Minibinder variants against a cysteine hydrolase family protein

The target was a cysteine hydrolase family protein: MTNTAAFDAELTITDDAVLIVIDVQQGFEDHGFWGERDRPEAEERIGALLTAWEGTGRPVVVVRHQSARGPLVPGTPGYELKPFVAEARADLHITKTVNSAFYGTPDLHAWLQERGAEQLVIVGIMTNVCNETTARMGGNLGYDVVFPIDAMHTFAMAGPDGESIPAAELARGTAAVLHTMRFAKVVTTEDVLKAV

The starting minibinder was: NERLEKRKRRLEMLKKFEKKMKKKLEKYKDRPELYKELLDKFNEFRKLFKKFFDLVKNNTDPKYDEELSRLFYRTNRIYFELKRIISEALRQ

Predicted starting complex, target first:
């Protein structure tokens, strides 16, 4: 039974909680390649979280995805961070060629251990791909993962039968898995901001 | 001195982790098999932390820096293993 009773923990955001901003890159504006996103206003929420982290002196990690093809190839405009992230102060910059930020360079897990960080707040692009992969690994490694679902977005994807699955449906599926399996606390940006 | 400040920072971090985990374990006394597993693992943490603490307290010599780092990461890994065990027990 997956009812909502019994999960009564109040959200806390620790003084050293790390905001991880995943793959907020200009290439995701290529609508011909990606199609329509589920949350066009996710970036406003990411910006609000960046402001709160900077204002409270908490650590920020910025991640870029590098692909061999498509709109995120290094050396192209699409690879570059969107300006509001590029202009934010980051304590660590990671590049990765796979979905999990934990398999990027420099070593995220080692960096977090050196700082004594126990809590991660994951935002960025895409909800059900790099964000979910990173959240699952963070949970498996023992981190307290916070997943503000409205500070991220994804795109529609074809299922194995060829049917297009809407972006919002994929995001809802990610939220269900992360919540049910206790990989992360699925919350809103407002929940996080109130707890900072 | 940056080397010595790093040792102090790591020591304070492990002290905080010990206190947090000791308190957290108390929540699971009513699950005897889980509690025993957690306590056994926590005792491993405490053994390594004691080695780290004693070496930091008694030595400032740089030749111990590599050993101290290995002890820190091993001790820290056990702390995160404890958190993972608790998290998995809550999924059941």
């Amino acid at each position: 039974m997956t009812n909502t009773a019994a999960f009564d923990a109040e959200l806390t955001i620790t003084d050293d909680a790390v905001l991880i901003v995943i793959d907020v890159q200009q290439g995701f504006e290529d609508h011909g390649f990606w199609g329509e996103r589920d949350r066009p206003e996710a970036e406003e929420r990411i910006g609000a979280l960046l402001t709160a982290w900077e204002g409270t002196g908490r650590p920020v990690v910025v991640v870029r995805h590098q692909s061999a093809r498509g709109p995120l190839v290094p050396g192209t405009p699409g690879y570059e961070l969107k300006p509001f992230v590029a202009e934010a102060r980051a304590d660590l910059h990671i590049t990765k060629t796979v979905n999990s930020a934990f398999y990027g360079t420099p070593d995220l897990h080692a960096w977090l251990q050196e700082r004594g960080a126990e809590q991660l707040v994951i935002v960025g692009i895409m909800t059900n791909v790099c964000n979910e992969t990173t959240a699952r690994m963070g949970g498996n490694l023992g981190y307290d993962v916070v997943f503000p679902i409205d500070a991220m977005h994804t795109f529609a994807m074809a299922g194995p039968d060829g049917e297009s699955i809407p972006a919002a449906e994929l995001a809802r599926g990610t939220a269900a898995v992360l919540h049910t399996m206790r990989f992360a606390k699925v919350v809103t940006t407002e929940d996080v901001l109130k707890a900072v | 001195n940056e080397r010595l400040e790093k040792r102090k920072r790591r020591l304070e971090m492990l002290k905080k982790f010990e206190k947090k985990m000791k308190k957290k374990l108390e929540k699971y006394k009513d699950r005897p098999e889980l509690y025993k597993e957690l306590l056994d693992k926590f005792n491993e943490f405490r053994k390594l932390f004691k080695k780290f603490f004693d070496l930091v307290k008694n030595n400032t010599d740089p030749k111990y820096d590599e050993e101290l780092s290995r002890l820190f990461y091993r001790t820290n890994r056990i702390y995160f293993e404890l958190k993972r065990i608790i998290s998995e027990a809550l999924r059941q």

Every structure and outcome here reflects a computational prediction of the interface, and none was measured in a lab.

The first candidate combined Phe72→Arg, Asn76→Leu and Lys83→Glu in binder helix 3. Phe72 had grazed target Gln113 and Glu114, Asn76 had rested against Gln113, and Lys83 had formed a salt bridge with target Glu118 and a hydrogen bond to the Gly142 backbone. The calculation disfavored the combination, and the starting design remained the parent sequence. The variant could not be placed reliably on the target. Repulsion between the new glutamate and target Glu118 may have contributed, though the mutations were not separated.

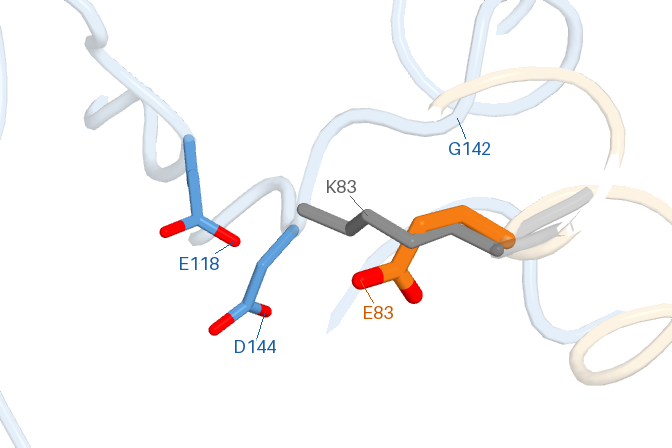
Lys83→Glu is laid onto the parent's pose near target Glu118, Gly142 and Asp144, with the old side chain gray, the new one orange and target residues blue. Only one of the repeated predictions is pictured each time, with dashes for its possible hydrogen bonds; the text counts only contacts that most of the models share.

Phe80→Leu changed a helix 3 residue that lay against the target loop at Gly142 and Tyr143. Predicted affinity rose sharply, and this candidate became the parent sequence. Leucine kept the same partners. Elsewhere on the binder, Phe72 settled against target Gln113 and Glu114, Asn76 gained a hydrogen bond to Gln113, and Lys83 lost contact with Gly142. A smaller but still hydrophobic side chain probably let the helix seat better.

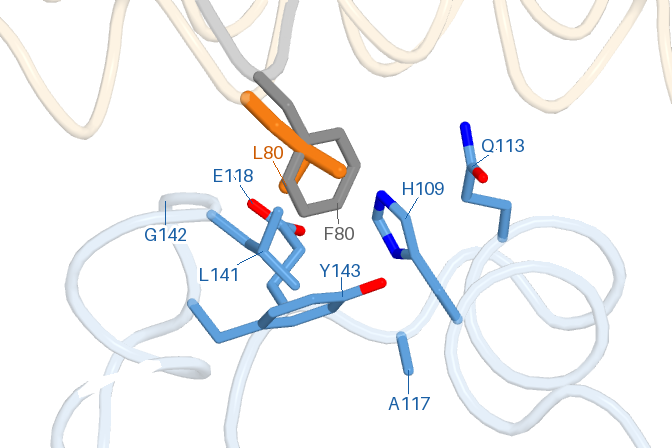
Phe80→Leu is shown among target residues including Gln113, Gly142 and Tyr143.

Near the end of helix 3, Leu90→Tyr replaced a residue whose backbone hydrogen-bonded to target Arg182. The score was essentially unchanged, and leucine stayed. Tyrosine preserved that bond, which needs no particular side chain, and added packing against Arg182 that apparently brought little benefit.

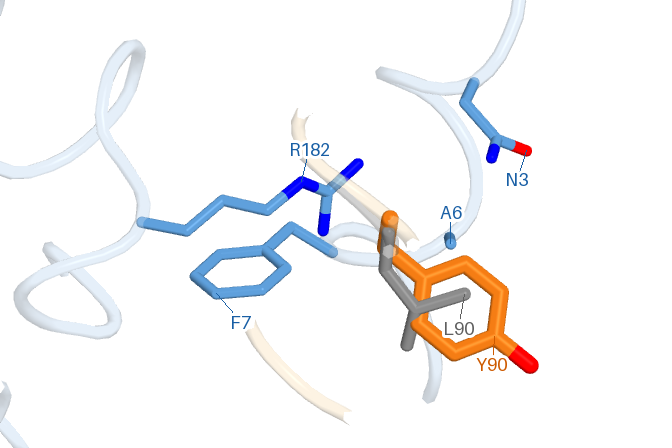
Leu90→Tyr is shown with target Asn3, Ala6, Phe7 and Arg182.

Tyr73→Ile altered a helix 3 residue that leaned on target Gln113 and hydrogen-bonded to Glu114. This candidate was far inferior to the parent sequence by the score. Isoleucine touched both target residues but could not supply the hydrogen bond. Nearby contacts also shifted: binder Lys6 gained a salt bridge to Glu114, while binder Phe72 left Gln113 and Glu114 for target Gly116. The site seemed to need the reach and hydroxyl of tyrosine.

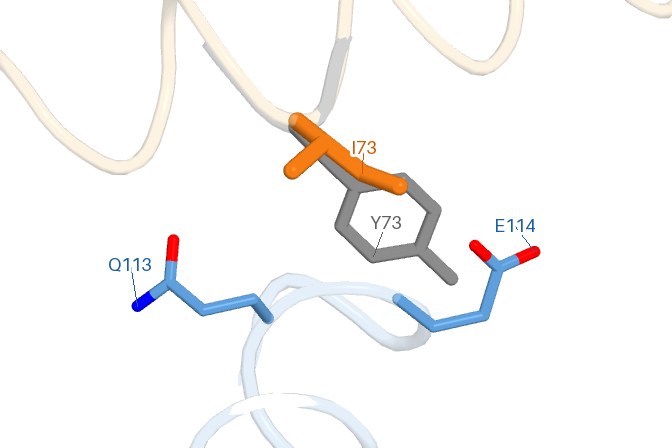
Tyr73→Ile is shown beside target Gln113 and Glu114, with the parent binder laid onto the new pose.

Arg10→Ala in helix 1 was tried with Phe72→Ile and Tyr73→Met in helix 3. All three original residues met target Glu114, through a salt bridge, packing and a hydrogen bond respectively, and both rings also touched target Gln113. The calculation strongly disfavored this candidate and gave it no dependable binding pose. Removing polar partners of Glu114 was a plausible cause, although no single mutation could be blamed.

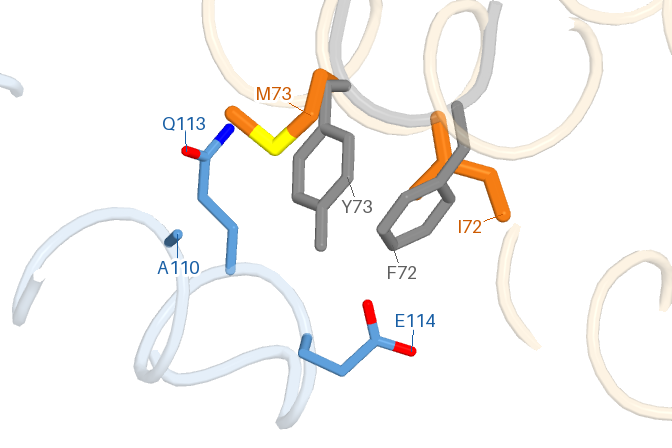
Tyr73→Met and Phe72→Ile are laid onto the parent's pose near target Ala110, Gln113 and Glu114.

In helix 1, Arg9→His replaced a residue that only brushed target Glu114 in the parent sequence. Predicted affinity fell. Histidine made a hydrogen bond to the Glu114 backbone, so the contacts alone did not explain the decline.

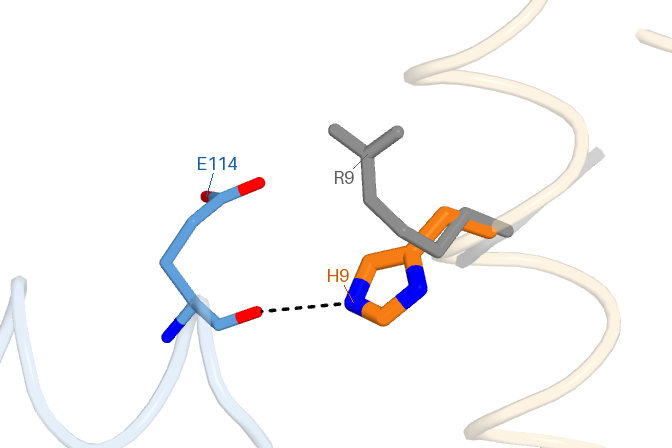
Arg9→His is shown next to target Glu114.

Another candidate carried Phe17→Tyr and Glu18→Tyr in helix 1, with Arg91→Ala in helix 3. Phe17 had covered target Gly116 and Glu118, Glu18 had no consistent partner, and Arg91 had lain against target Met181 and Arg182. The set was inferior by the score. Tyr17 traded packing for a hydrogen bond to the Gly116 backbone, Tyr18 found no partner, and Ala91 reached only Arg182. Binder Met13 also lost contact with target Arg115. Thinner packing on both helices may have been responsible.

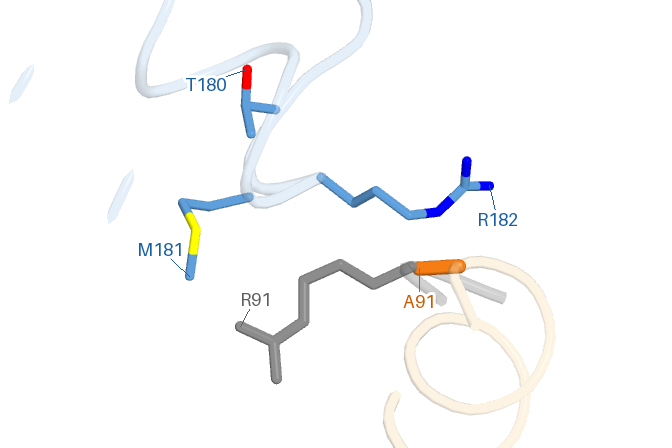
Arg91→Ala is shown with target Thr180, Met181 and Arg182.

Arg10→His exchanged a helix 1 residue that formed a salt bridge with target Glu114. Predicted affinity dropped steeply. Histidine still touched Glu114 and hydrogen-bonded to it, but the salt bridge was gone. Being shorter and mostly neutral, it was probably a poor substitute for arginine opposite a carboxylate.

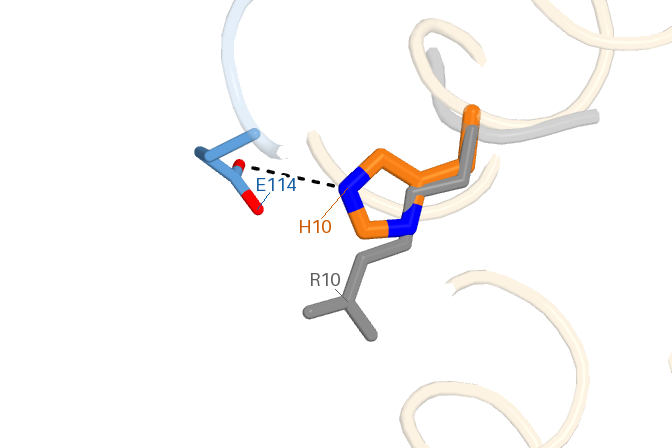
Arg10→His is shown opposite target Glu114.

Leu80→Thr returned to the helix 3 position facing target Gly142 and Tyr143. It was heavily disfavored by the calculation, and no trustworthy pose emerged. Threonine is small, polar and less suited to a helix, so it may have failed to cover this loop. Together with the phenylalanine result, this suggested a preference for a medium-sized hydrophobic side chain.

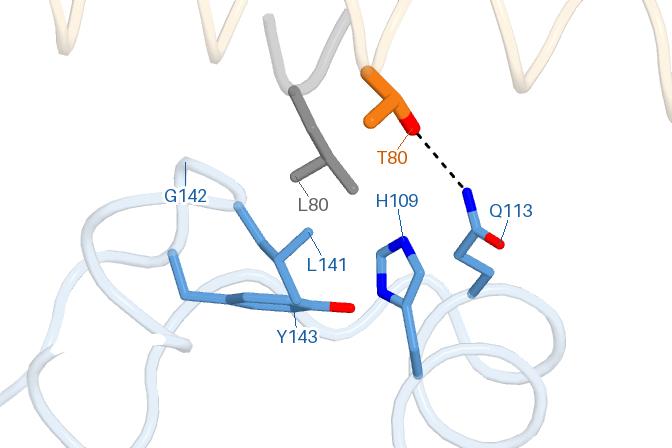
Leu80→Thr is shown among target His109, Gln113, Leu141, Gly142 and Tyr143.

Arg10→Lys and Tyr28→Thr in helix 1 came together with Leu90→Glu in helix 3. Arg10 had paired with target Glu114, Tyr28 had no lasting target contact, and the Leu90 backbone had bonded to target Arg182. By the score, the result was much inferior to the parent sequence. Lys10 kept the salt bridge and Thr28 stayed out of the interface, while Glu90 scarcely reached Arg182. Binder Met13 and Phe72 lost their respective contacts with target Gly116 and Glu114. The cause could not be isolated, but keeping a positive charge at position 10 did not protect this combination.

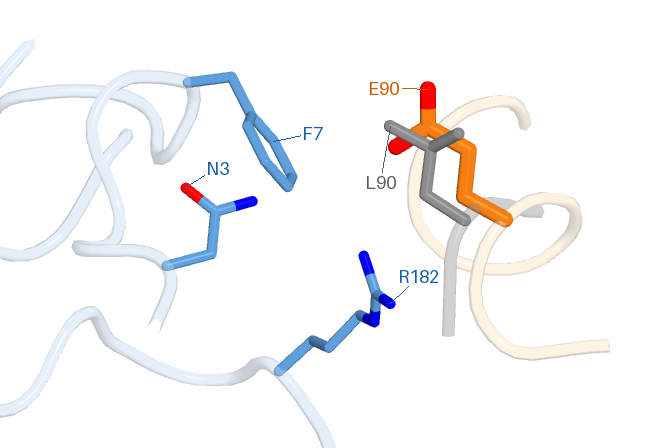
Leu90→Glu is shown near target Asn3, Phe7 and Arg182.

Phe17→Lys replaced the helix 1 ring lying over target Gly116 and Glu118. Predicted affinity held about level, and phenylalanine was retained. Lysine hydrogen-bonded to the Gly116 backbone. Binder Arg10 exchanged its salt bridge with target Glu114 for a bond to that residue's backbone, and binder Phe72 shifted toward target Arg115 and Gly116. The gains and losses may have roughly canceled.

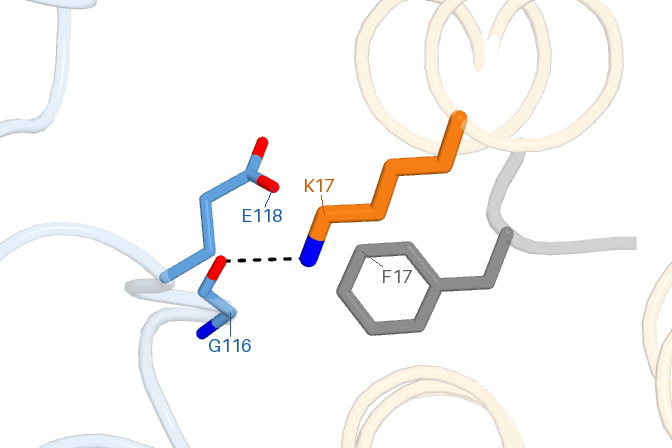
Phe17→Lys is shown beside target Gly116 and Glu118.

In helix 3, Arg84→Gly removed a side chain that rested on target Asn140. The calculation disfavored it by a wide margin. Glycine left only a faint contact with target Gly142. Both the lost packing and glycine's tendency to loosen a helix could have contributed.

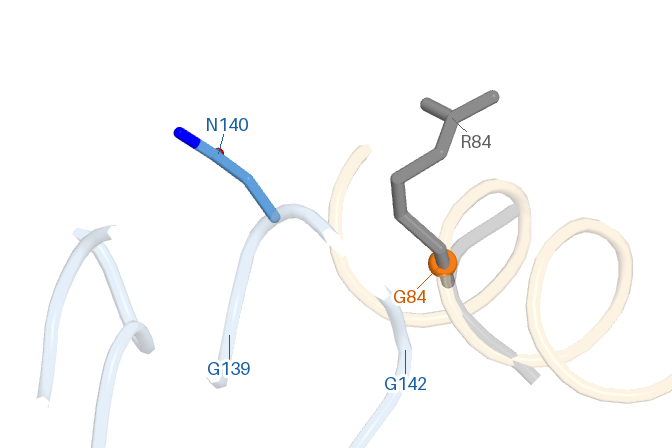
Arg84→Gly is shown with target Gly139, Asn140 and Gly142.

Arg9→Leu, Arg84→Ala and Arg91→Lys were applied together. Arg9 in helix 1 had lightly touched target Glu114, while in helix 3 Arg84 had met target Asn140 and Arg91 had met target Met181 and Arg182. Predicted affinity fell sharply, and the complex was too uncertain for contacts to be assigned. Each of these arginines had also been replaced in an earlier disfavored candidate, so the loss of any of them might have mattered.

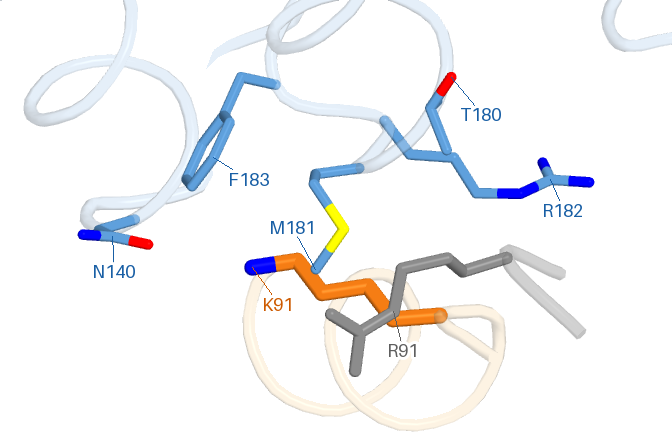
Arg91→Lys is shown near target residues including Asn140, Met181 and Arg182.

Phe72→Tyr added a hydroxyl to the helix 3 ring that sat against target Gln113 and Glu114. The candidate proved inferior by the score. Tyrosine stayed on Gln113 and hydrogen-bonded to its backbone, but no longer lay against Glu114, and binder Met13 lost contact with target Gly116. Accommodating the hydroxyl may have cost more in packing than the new bond returned.

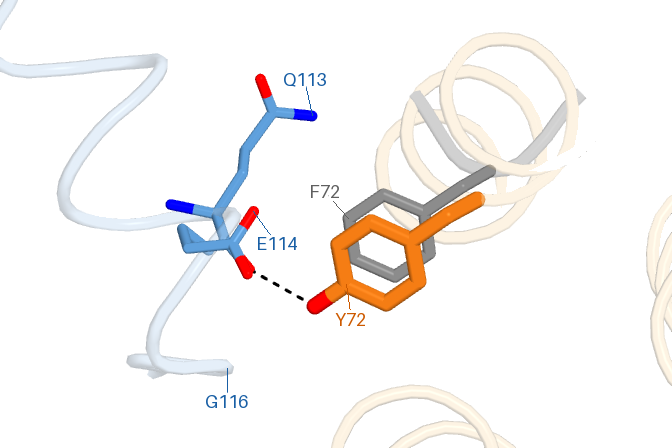
Phe72→Tyr is shown with target Gln113, Glu114 and Gly116.

Phe72→His put a smaller, more polar ring in place of the same phenylalanine over target Gln113 and Glu114. This mutation was strongly disfavored by the calculation. Histidine made only glancing contact with either residue, although binder Lys83 regained its hydrogen bond to the target Gly142 backbone. The position appeared to prefer a nonpolar ring able to lie across both target residues.

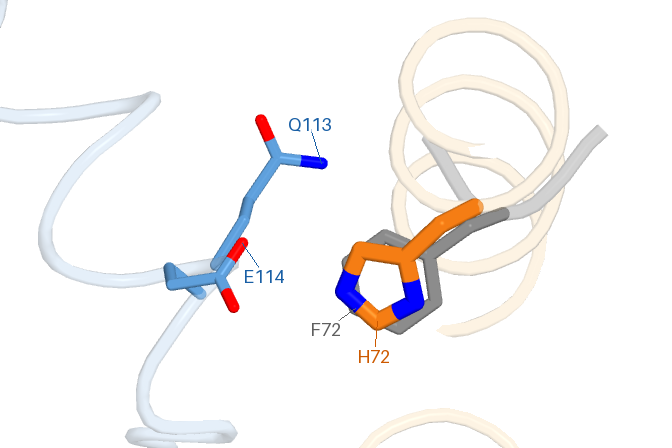
Phe72→His is shown beside target Gln113 and Glu114.

Arg77→Thr changed a helix 3 residue that hardly touched target Gln113. Predicted affinity rose, and the mutation joined Leu80 in the parent sequence. Threonine formed a hydrogen bond to Gln113. Its short side chain probably held a hydroxyl at a suitable distance from the glutamine, where the long, flexible arginine had offered little.

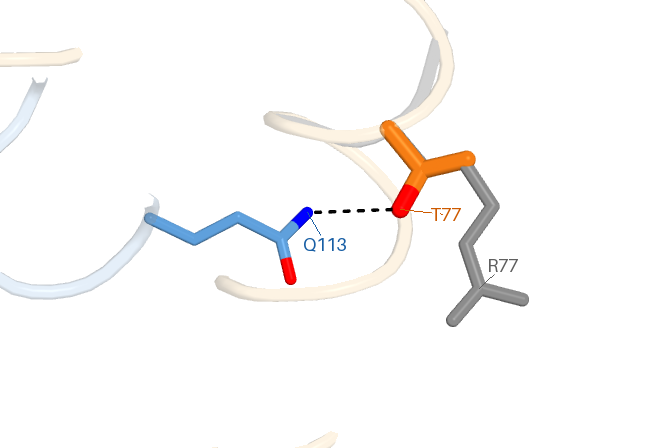
Arg77→Thr is shown next to target Gln113.

Met13→Ile in helix 1 was combined with Leu68→Ile and Lys83→Asn in helix 3. Met13 had nestled against target Arg115 and Gly116, Leu68 had no regular target contact, and Lys83 had engaged target Glu118 through a salt bridge and a hydrogen bond to its backbone. The calculation favored this candidate, which became the parent sequence with all three mutations.

Ile13 kept the methionine's partners, Ile68 remained outside the interface, and Asn83 only skimmed target Gly142. Binder Lys16 gained a salt bridge with target Asp16, and binder Asn76 gained a hydrogen bond to the target Gln113 backbone. Those additions may have outweighed the lost bonds to Glu118, but no one mutation could be credited.

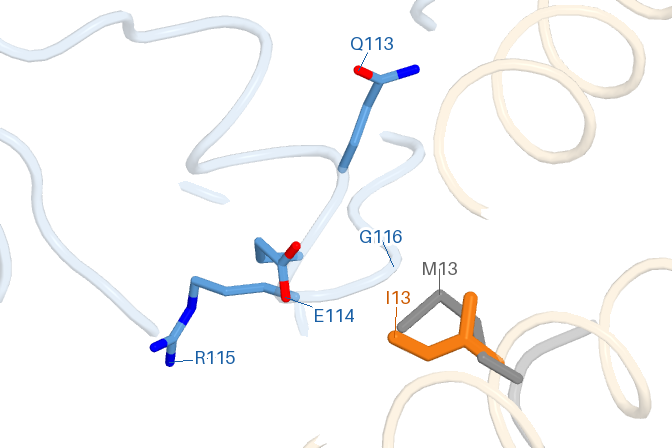
Met13→Ile is shown with target Gln113, Glu114, Arg115 and Gly116.

Arg9→Lys altered a helix 1 residue that, in this parent sequence, formed a salt bridge with target Glu114 and hydrogen-bonded to its backbone. The calculation showed no clear preference, so arginine stayed. Lysine made only marginal contact with Glu114, and the contacts did not explain why so little changed. Since histidine had been disfavored here in an earlier parent, positive charge may have mattered more than exact bonding geometry.

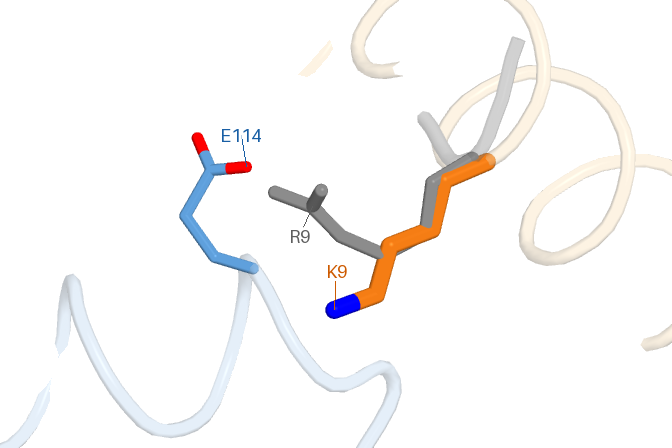
Arg9→Lys is shown near target Glu114.

The best design overall carried Met13→Ile, Leu68→Ile, Arg77→Thr, Phe80→Leu and Lys83→Asn. It was far superior to the starting design by the score, and its interface was predicted with confidence.

Its sequence was: NERLEKRKRRLEILKKFEKKMKKKLEKYKDRPELYKELLDKFNEFRKLFKKFFDLVKNNTDPKYDEEISRLFYRTNTIYLELNRIISEALRQ

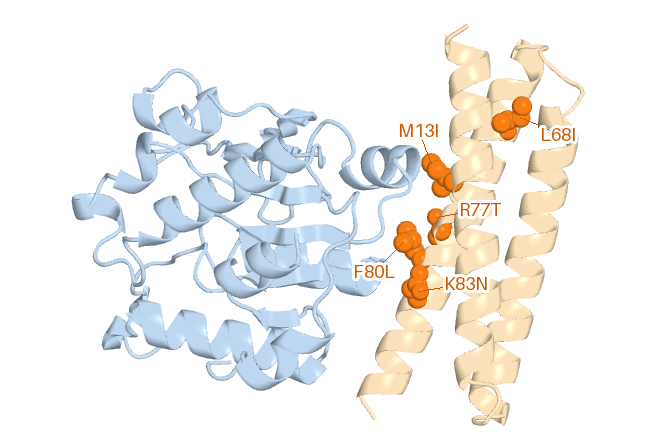
The whole final complex is shown with the target pale blue, the binder pale orange and the side chains that differ from the start as orange spheres.

The predictions favored a binder that surrounded target Gln113 and Glu114 with both packing and polar partners. On the binder, that meant arginine at 10, a positive side chain at 9, phenylalanine at 72, tyrosine at 73, and short hydrogen-bonding residues such as Asn76 and Thr77. Against target Gly142 and Tyr143, they favored a medium-sized hydrophobic residue, leucine, at binder position 80. Farther along helix 3, the preferred designs kept Arg84 against target Asn140 and Arg91 against target Met181 and Arg182.

On helix 1, the best model placed hydrophobic Ile13 against target Arg115 and Gly116, with binder Lys16 and Lys20 paired to target Asp16 and Glu118. Binder position 17 tolerated lysine, position 90 tolerated tyrosine, and the salt bridge from position 83 was dispensable in one combination. The predictions argued against histidine at binder positions 9, 10 or 72, tyrosine at 72, isoleucine at 73, threonine or the bulkier phenylalanine at 80, and glycine at 84. Glutamate at 83 or 90 appeared only in disfavored combinations, so the case for avoiding it was less certain.